# Redesigning a nanobody against a bacterial N-acetyltransferase

The target is a bacterial N-acetyltransferase, with the sequence: MSSDEITITNNPEKGRYETTVDGKLALLEYRDAGGQRYYTHTEVPPALEGRGIGSRLACAALDEAQAQQLSIVPLCPFVRSYIDRHPEYKPLVKF

The starting binder is a nanobody, numbered here sequentially along its chain: QVQLVETGGGLVQAGGSLRLSCAASGNTSGIDIMGWYRQAPGKQRELVAAITTRRYPAYADSVQGRFTISRDNAKNAVYLQMNSLTPEDTAVYFCNALSRPPGNPSLAEEYWGQGTQVTVSS

Every structure and every verdict on binding below was computed by a prediction, and none was measured at the bench.

## CDR2 residue 56 and the CDR3 loop

Each step altered the best design so far, called the template. The first step made two replacements, Y56Q in CDR2 and L98Y in CDR3. The result was a predicted loss, so the template stayed as it was. Gln56 still lay against the target's Pro77, as Tyr56 had. Tyr98 kept Leu98's contacts with the target's Ala33 and Tyr38 and added a hydrogen bond to Tyr38. Elsewhere, binder Tyr37 lost its hydrogen bond to Gln36, and Pro105 lost both its contact with Lys14 and its backbone hydrogen bond to Arg31. Trading an aromatic ring for a polar chain beside a proline may have contributed, but the two replacements cannot be separated.

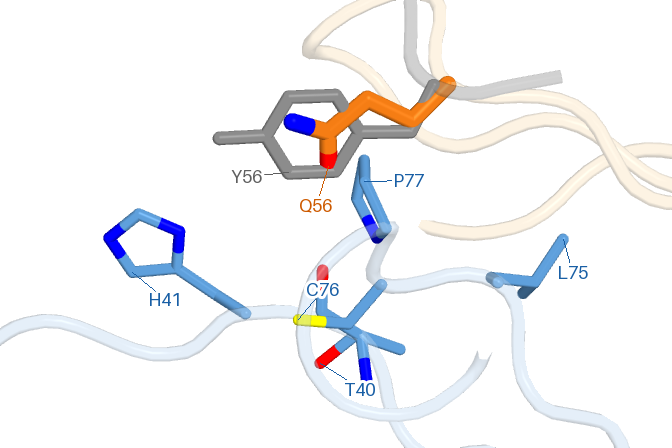
Y56Q near the target's Leu75 and Pro77, with the old side chain in gray, the new one in orange and the target's residues in blue. Throughout, dashed lines are the polar contacts of just the one model drawn; the text counts only contacts that most of the models share.

The second step stayed within CDR3, with L98G, P105A and S106D. This too was a predicted loss, and nothing was carried forward. Gly98 no longer reached Ala33 or Tyr38. Ala105 kept Glu13 but lost Lys14 and the backbone hydrogen bond to Arg31. Ser106 had used its side chain to hydrogen-bond the backbone of Pro12, had rested on Pro12 and Tyr30, and had paired backbone to backbone with the target's Asp32; Asp106 held none of this. Gly98 has no side chain to fill the space Leu98 occupied, which probably hurt.

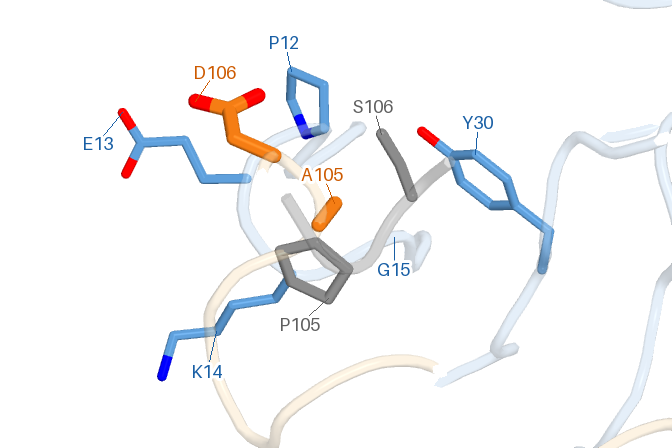
P105A and S106D beside the target's Pro12, Glu13, Lys14 and Tyr30.

Next came D32S in CDR1 with L98F and S106W in CDR3. The outcome was a large predicted loss, and the template was kept. In the template, the binder's Asp32 formed a salt bridge with the target's Arg31. The prediction did not settle on a reliable placement for this variant, so its contacts cannot explain the result. Serine carries no charge to pair with Arg31, which is a plausible part of it.

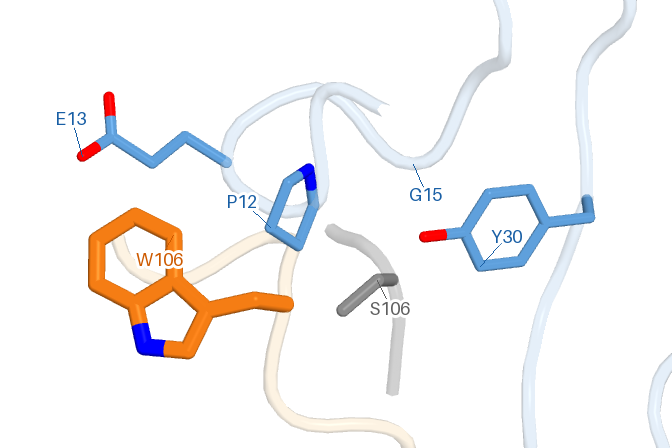
S106W laid onto the earlier design's pose, near the target's Pro12, Glu13 and Tyr30.

The fourth step paired Y56F in CDR2 with N104V in CDR3. It brought a predicted gain, and both replacements entered the template. Phe56 sat against Pro77 just as Tyr56 had, and Val104 stayed at the margin of contact with Pro12, like Asn104. The contacts therefore do not explain the gain. Both changes made the side chain less polar, which may suit the nonpolar Pro77, but neither can be credited alone.

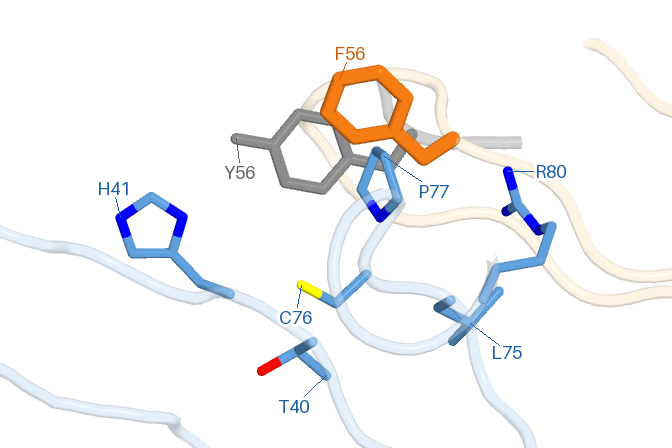
Y56F beside the target's Leu75, Pro77 and Arg80.

## The Arg31 corner and the CDR2 loop

The fifth step made D32Y in CDR1 and A108Y in CDR3. It ended in a large predicted loss, leaving the template unchanged. Tyr32 still lay on the target's Arg31, but the salt bridge was gone. Ala108 had paired through its backbone with the target's Asp32; Tyr108 only grazed Arg31 and Asp32. The whole pose shifted, and Ile33 lost Arg31 and Thr40. Losing the negative charge opposite Arg31 is a likely contributor.

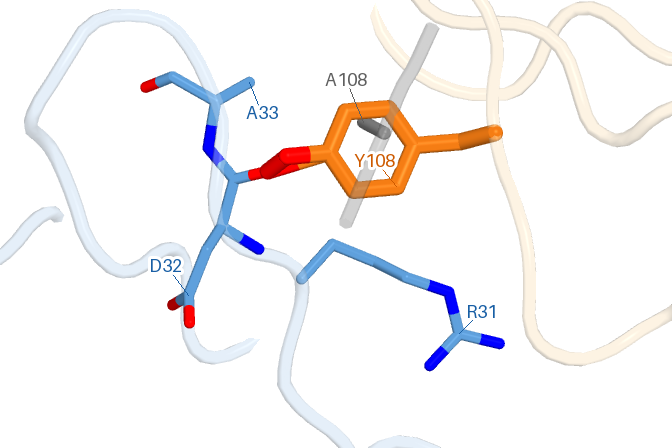
A108Y near the target's Arg31, Asp32 and Ala33.

R54F and Y59F in CDR2 were then combined with S106T in CDR3. Again the prediction was a large loss, and the template stood. Arg54 had rested on the target's His41, while Phe54 found no lasting partner. Phe59 remained at the fringe of Phe95, as Tyr59 had been. Thr106 kept Pro12, Tyr30 and the backbone pairing with Asp32, and added Gly15, but its side chain lost the hydrogen bond to Pro12's backbone. Threonine's extra bulk may have disturbed a snug site.

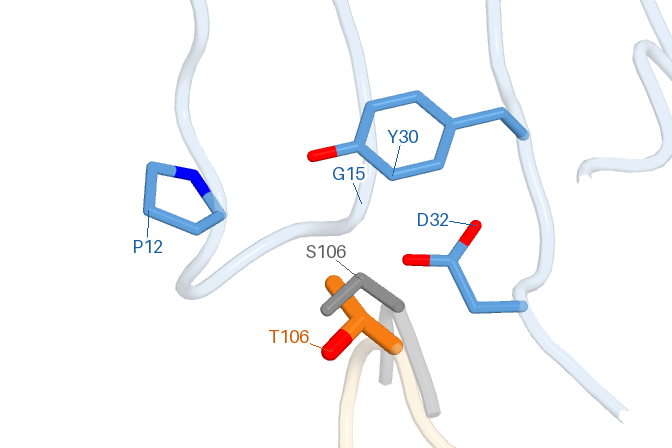
S106T among the target's Pro12, Gly15, Tyr30 and Asp32.

## The two ends of the CDR3 contact

The next step changed P105W and E110F. It was a large predicted loss, and neither was kept. Trp105 held Pro105's contacts with Glu13 and Lys14, and gained a backbone pairing with Glu13 and a backbone hydrogen bond to Arg31. Glu110 had touched Ala33 and hydrogen-bonded Gly34's backbone through its side chain. Phe110 spread over Ala33, Gly34 and Tyr38 but could not replace that bond, which may have mattered. More contacts did not mean a better prediction.

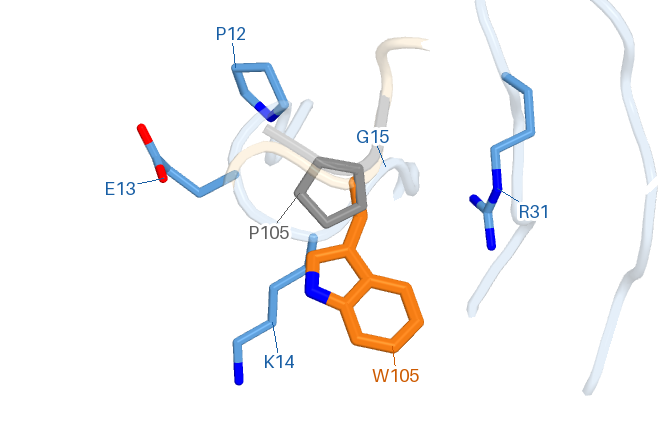
P105W near the target's Glu13, Lys14 and Arg31.

L98F and L107V followed. They gave a large predicted loss, so the template held. Phe98 covered the same Ala33 and Tyr38 as Leu98. Val107, being shorter, lost the slight touch Leu107 had made with the target's Asp32, and Glu110 came away from Ala33. These small changes hardly account for so large a drop, though Phe98's added size may have strained the fit.

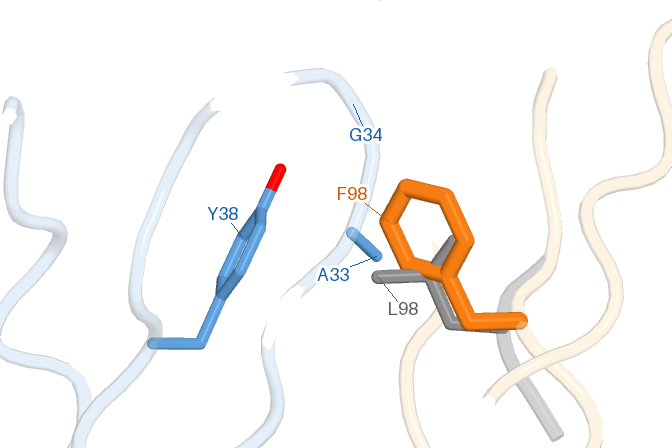
L98F against the target's Ala33, Gly34 and Tyr38.

## The CDR2 strand and the CDR3 tip

Step nine joined I51V and T52M in CDR2 to L98Y in CDR3. A large predicted loss followed, with no change to the template. Val51 lost Ile51's marginal touch on Leu75. Met52 moved from Leu75 to Thr40, and Tyr98 kept Ala33 but not Tyr38. Around them, Ile33 lost Thr40, Ala50 lost Leu75 and Arg54 lost His41. The longer Met52 may have upset its neighbors, but the three replacements arrived together.

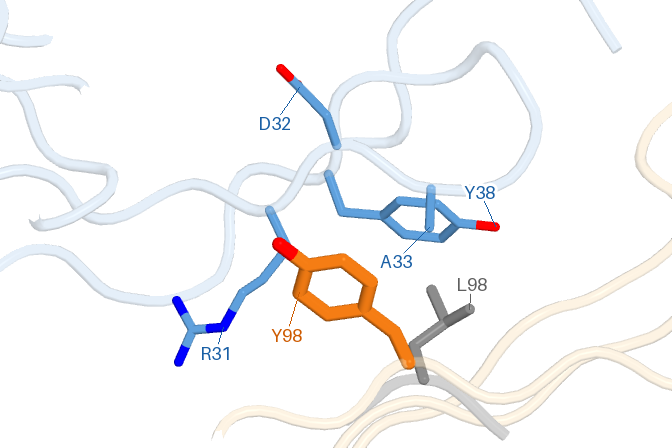
L98Y near the target's Arg31, Ala33 and Tyr38.

Then Y59N in CDR2 was tried with S106Y in CDR3. The step was a predicted loss, and the template carried on. Asn59 stayed at the edge of Phe95. Tyr106 gave up every contact Ser106 had made with Pro12, Tyr30 and the target's Asp32. New contacts with Arg31 appeared, from Leu98's side chain and the backbones of Ser99 and Glu109, without rescuing the design. The bulky ring was probably too large for serine's place.

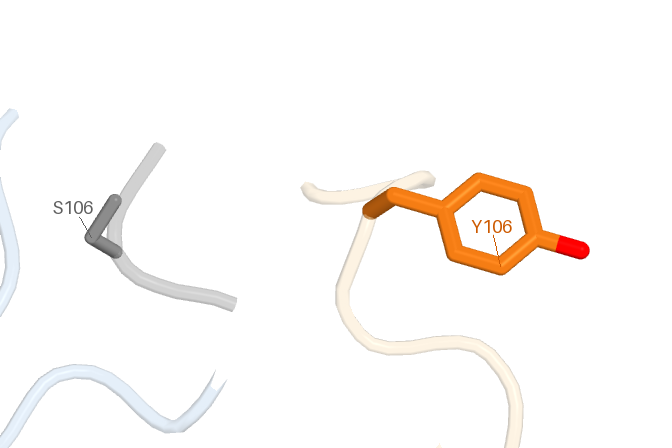
S106Y, with the old binder laid onto the new pose and no target residue close enough to draw.

P105Y and S106I were next, side by side in CDR3. This was a predicted loss, and both were dropped. Tyr105 kept Glu13 but lost Lys14. Ile106 lost all of Ser106's contacts, including the side-chain hydrogen bond to Pro12's backbone. Isoleucine has no polar group in its side chain to make such a bond, which offers a partial reason.

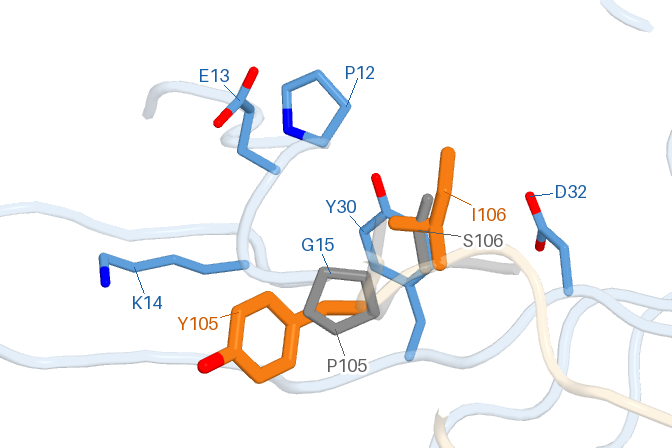
P105Y and S106I beside the target's Pro12, Glu13, Lys14 and Tyr30.

## Ile33, Leu98 and the loop around them

The following step made I33L in CDR1 and P105L in CDR3. It produced a large predicted loss, and the template was unchanged. Ile33 had touched Arg31, Tyr38, Thr40 and Leu75; Leu33 kept only Tyr38 and Leu75. Leu105 held Glu13 and Lys14 and gained backbone bonds to Glu13 and Arg31. Arg54 even formed a salt bridge with the target's Glu29, while Glu110 lost its bond to Gly34. Leucine is as greasy as isoleucine, so if position 33 was at fault, shape was the likelier cause.

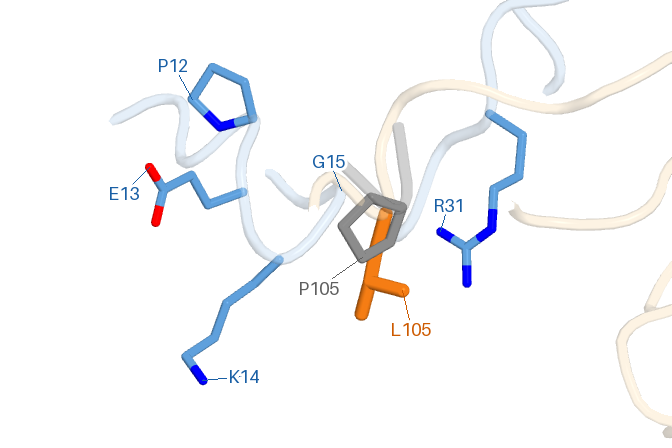
P105L near the target's Glu13, Lys14 and Arg31.

L98F returned, this time with A108L. The pair gave a large predicted loss and went no further. Phe98 kept Ala33 but lost Tyr38. Leu108 rested on Arg31 and gave up Ala108's backbone pairing with the target's Asp32. The larger side chain at 108 may have pushed the backbone out of place.

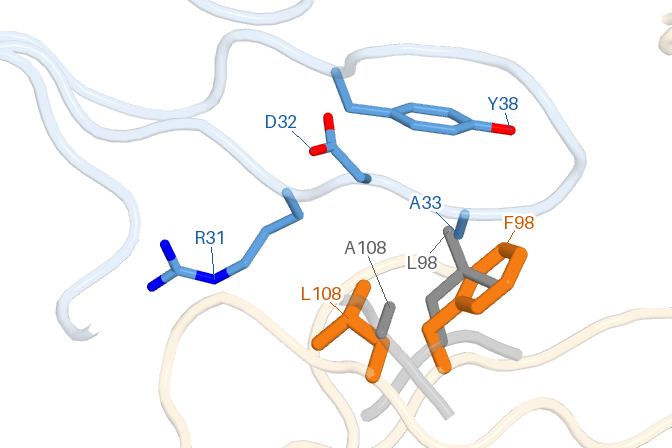
L98F and A108L around the target's Arg31, Asp32, Ala33 and Tyr38.

## The CDR2 face over Leu75 and Phe95

R54G and A58L both fell in CDR2. The prediction was a large loss, and the template remained. Gly54 lost His41. Leu58 reached far more than Ala58, which had touched only Leu75: it now met Val73, Pro74, Leu75, Arg80 and Phe95. Meanwhile Leu47 lost Val73, Ala50 lost Leu75 and Glu110 lost Gly34. The larger Leu58 probably crowded its neighbors, though losing Arg54 may have hurt as well.

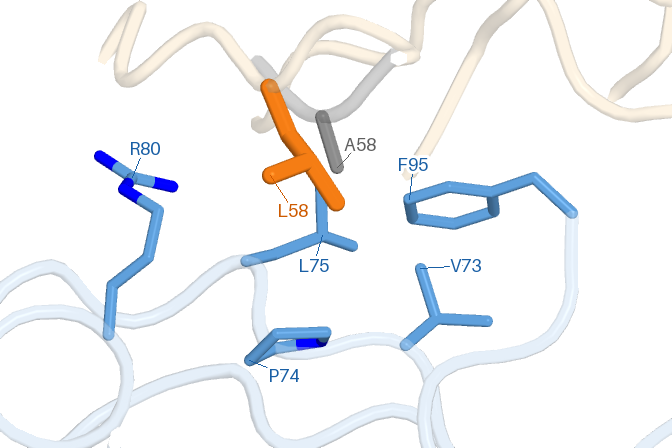
A58L over the target's Val73, Leu75, Arg80 and Phe95.

Three replacements came next, D32E in CDR1 with P57F and Y59N in CDR2. They made no real predicted difference, and the template was left alone. Glu32 preserved the salt bridge with Arg31, as expected from a side chain of the same charge, and also lay against it. Phe57 kept Pro57's backbone hydrogen bond to Arg80, and Asn59 stayed at the edge of Phe95. Small gains and losses elsewhere showed no clear balance.

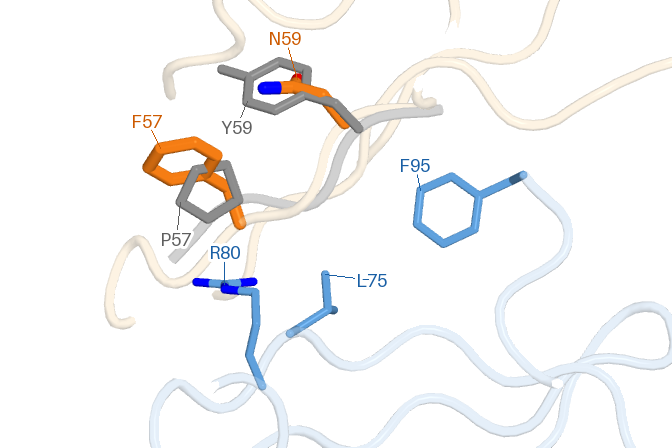
P57F and Y59N near the target's Leu75, Arg80 and Phe95.

## From the end of CDR3 back to CDR1

S106G, L107Y and E110V all lay in CDR3. Together they gave a large predicted loss, and none was retained. Gly106 kept the backbone pairing with the target's Asp32 but lost the contacts with Pro12 and Tyr30. Tyr107 grazed Asp32 as Leu107 had. Val110 still touched Ala33 but lost the hydrogen bond to Gly34's backbone. Neither glycine nor valine has a polar side chain, so two side-chain hydrogen bonds disappeared, a reasonable part of the explanation.

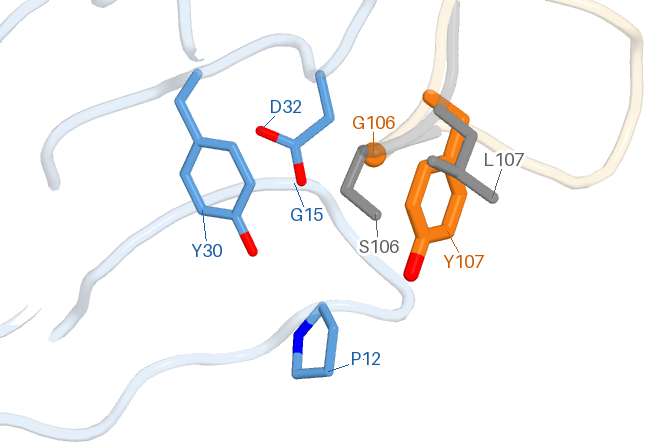
S106G and L107Y beside the target's Pro12, Tyr30 and Asp32.

The next step combined D32E in CDR1, P57A in CDR2 and P105S in CDR3. It was a predicted gain, and all three joined the template. Glu32 again kept the salt bridge with Arg31, and Ala57 kept the backbone hydrogen bond to Arg80. Ser105 exchanged Pro105's contacts with Glu13 and Lys14 for a backbone pairing with Glu13. Next to it, Ser106 gained a backbone pairing with Pro12 and a hydrogen bond to the target's Asp32. A small, polar residue may suit this charged stretch, but the step does not isolate it.

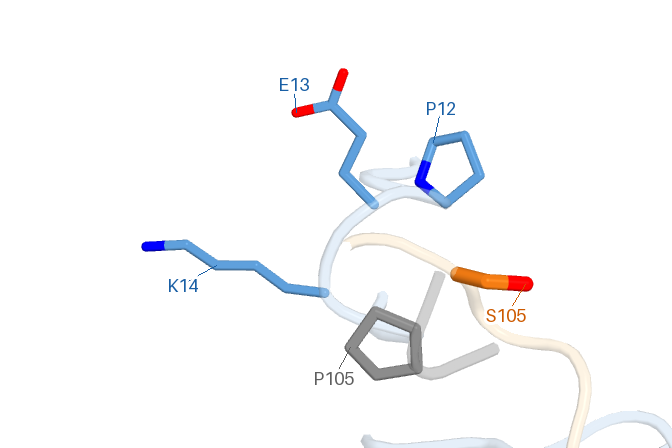
P105S among the target's Pro12, Glu13 and Lys14.

## Both sides of the binding face

R54T and F56Y in CDR2 were then joined by A108D in CDR3. The result was a predicted loss, and the template stayed put. Thr54 lost His41, while Tyr56 touched Leu75 as well as Pro77. Asp108 lay on Arg31 and bonded Asp32's backbone through its side chain, but lost Ala108's backbone pairing there. Setting an acid beside the target's own Asp32 may have cost something.

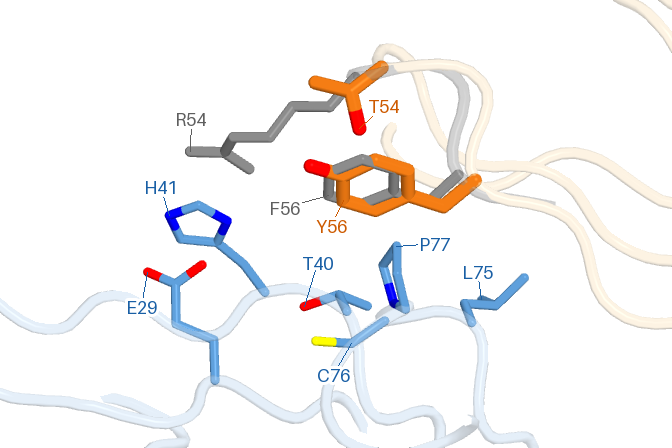
F56Y and R54T near the target's Glu29, His41, Leu75 and Pro77.

P101N and G103R changed the tip of CDR3. They brought a predicted gain and were carried forward. Asn101 touched nothing on the target, as Pro101 had not, and Arg103 came only to the edge of Glu13. Ile33 regained Arg31, Ala50 regained Leu75 and Ser105 reached Lys14, while Ser106 lost its bond to the target's Asp32. Arg103's positive charge near the acidic Glu13 may have helped, but direct contacts explain little.

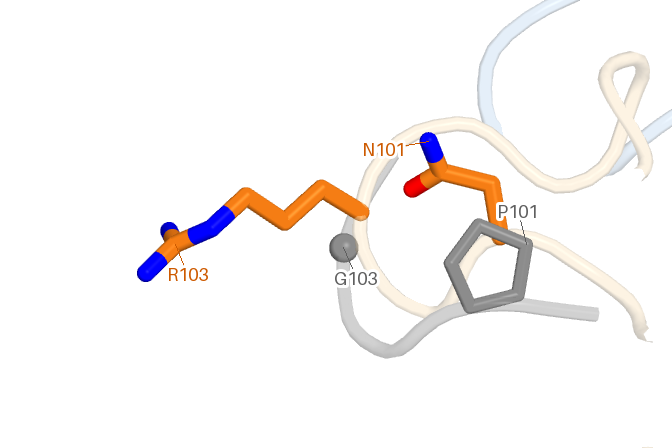
G103R and P101N at the tip of CDR3, with no target residue close enough to draw.

That last template was the best design overall, with a large predicted gain over the start: QVQLVETGGGLVQAGGSLRLSCAASGNTSGIEIMGWYRQAPGKQRELVAAITTRRFAAYADSVQGRFTISRDNAKNAVYLQMNSLTPEDTAVYFCNALSRNPRVSSLAEEYWGQGTQVTVSS

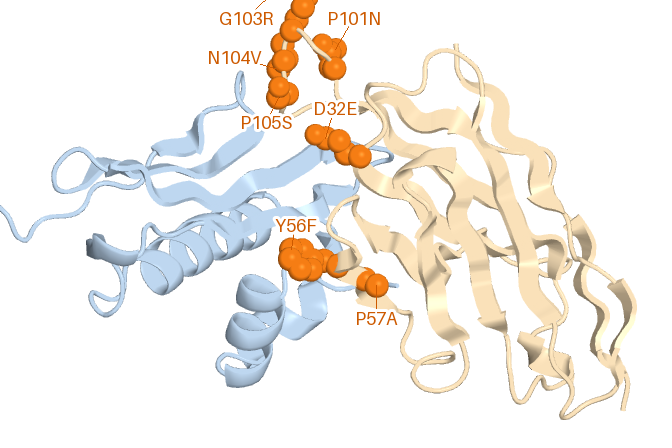
The whole final complex, with the target in pale blue, the binder in pale orange and the side chains that differ from the start as orange spheres.

## What this target wants from a binder

The predictions favor an acid at position 32, facing the target's Arg31. Asp and Glu both kept the salt bridge, while steps with Ser or Tyr there fell sharply. Beside it, they favor keeping Ile33 and Leu98 against the patch around Ala33 and Tyr38. Leu33, and Gly, Phe or Tyr at 98, appeared only in losing steps, though always with other changes.

In CDR3, Ser106 looks valuable for its small size and its side-chain bond to Pro12's backbone. Six alternatives, from Gly to Trp, all came with losses. Position 105 seems to prefer a small polar residue such as Ser near Glu13 and Lys14; Ala, Leu, Tyr and Trp did not pay off in their combinations. Ala108 is best left small, with its backbone paired to the target's Asp32, and Glu110 is worth keeping for its reach to the Ala33 and Gly34 stretch.

In CDR2, the predictions favor Phe56 on Pro77, a small Ala58 near Leu75 and Phe95, and Arg54, which lies by His41 and pairs with Glu29 in the final model. Position 57 is more forgiving, since its backbone held Arg80 with Pro, Phe or Ala.

The main things to avoid are removing the charge at 32, putting bulk at 58, 106 or 108, and judging a change by how many contacts it adds. Because every step mixed replacements, these are leanings rather than proofs, and testing them singly would be the natural next check.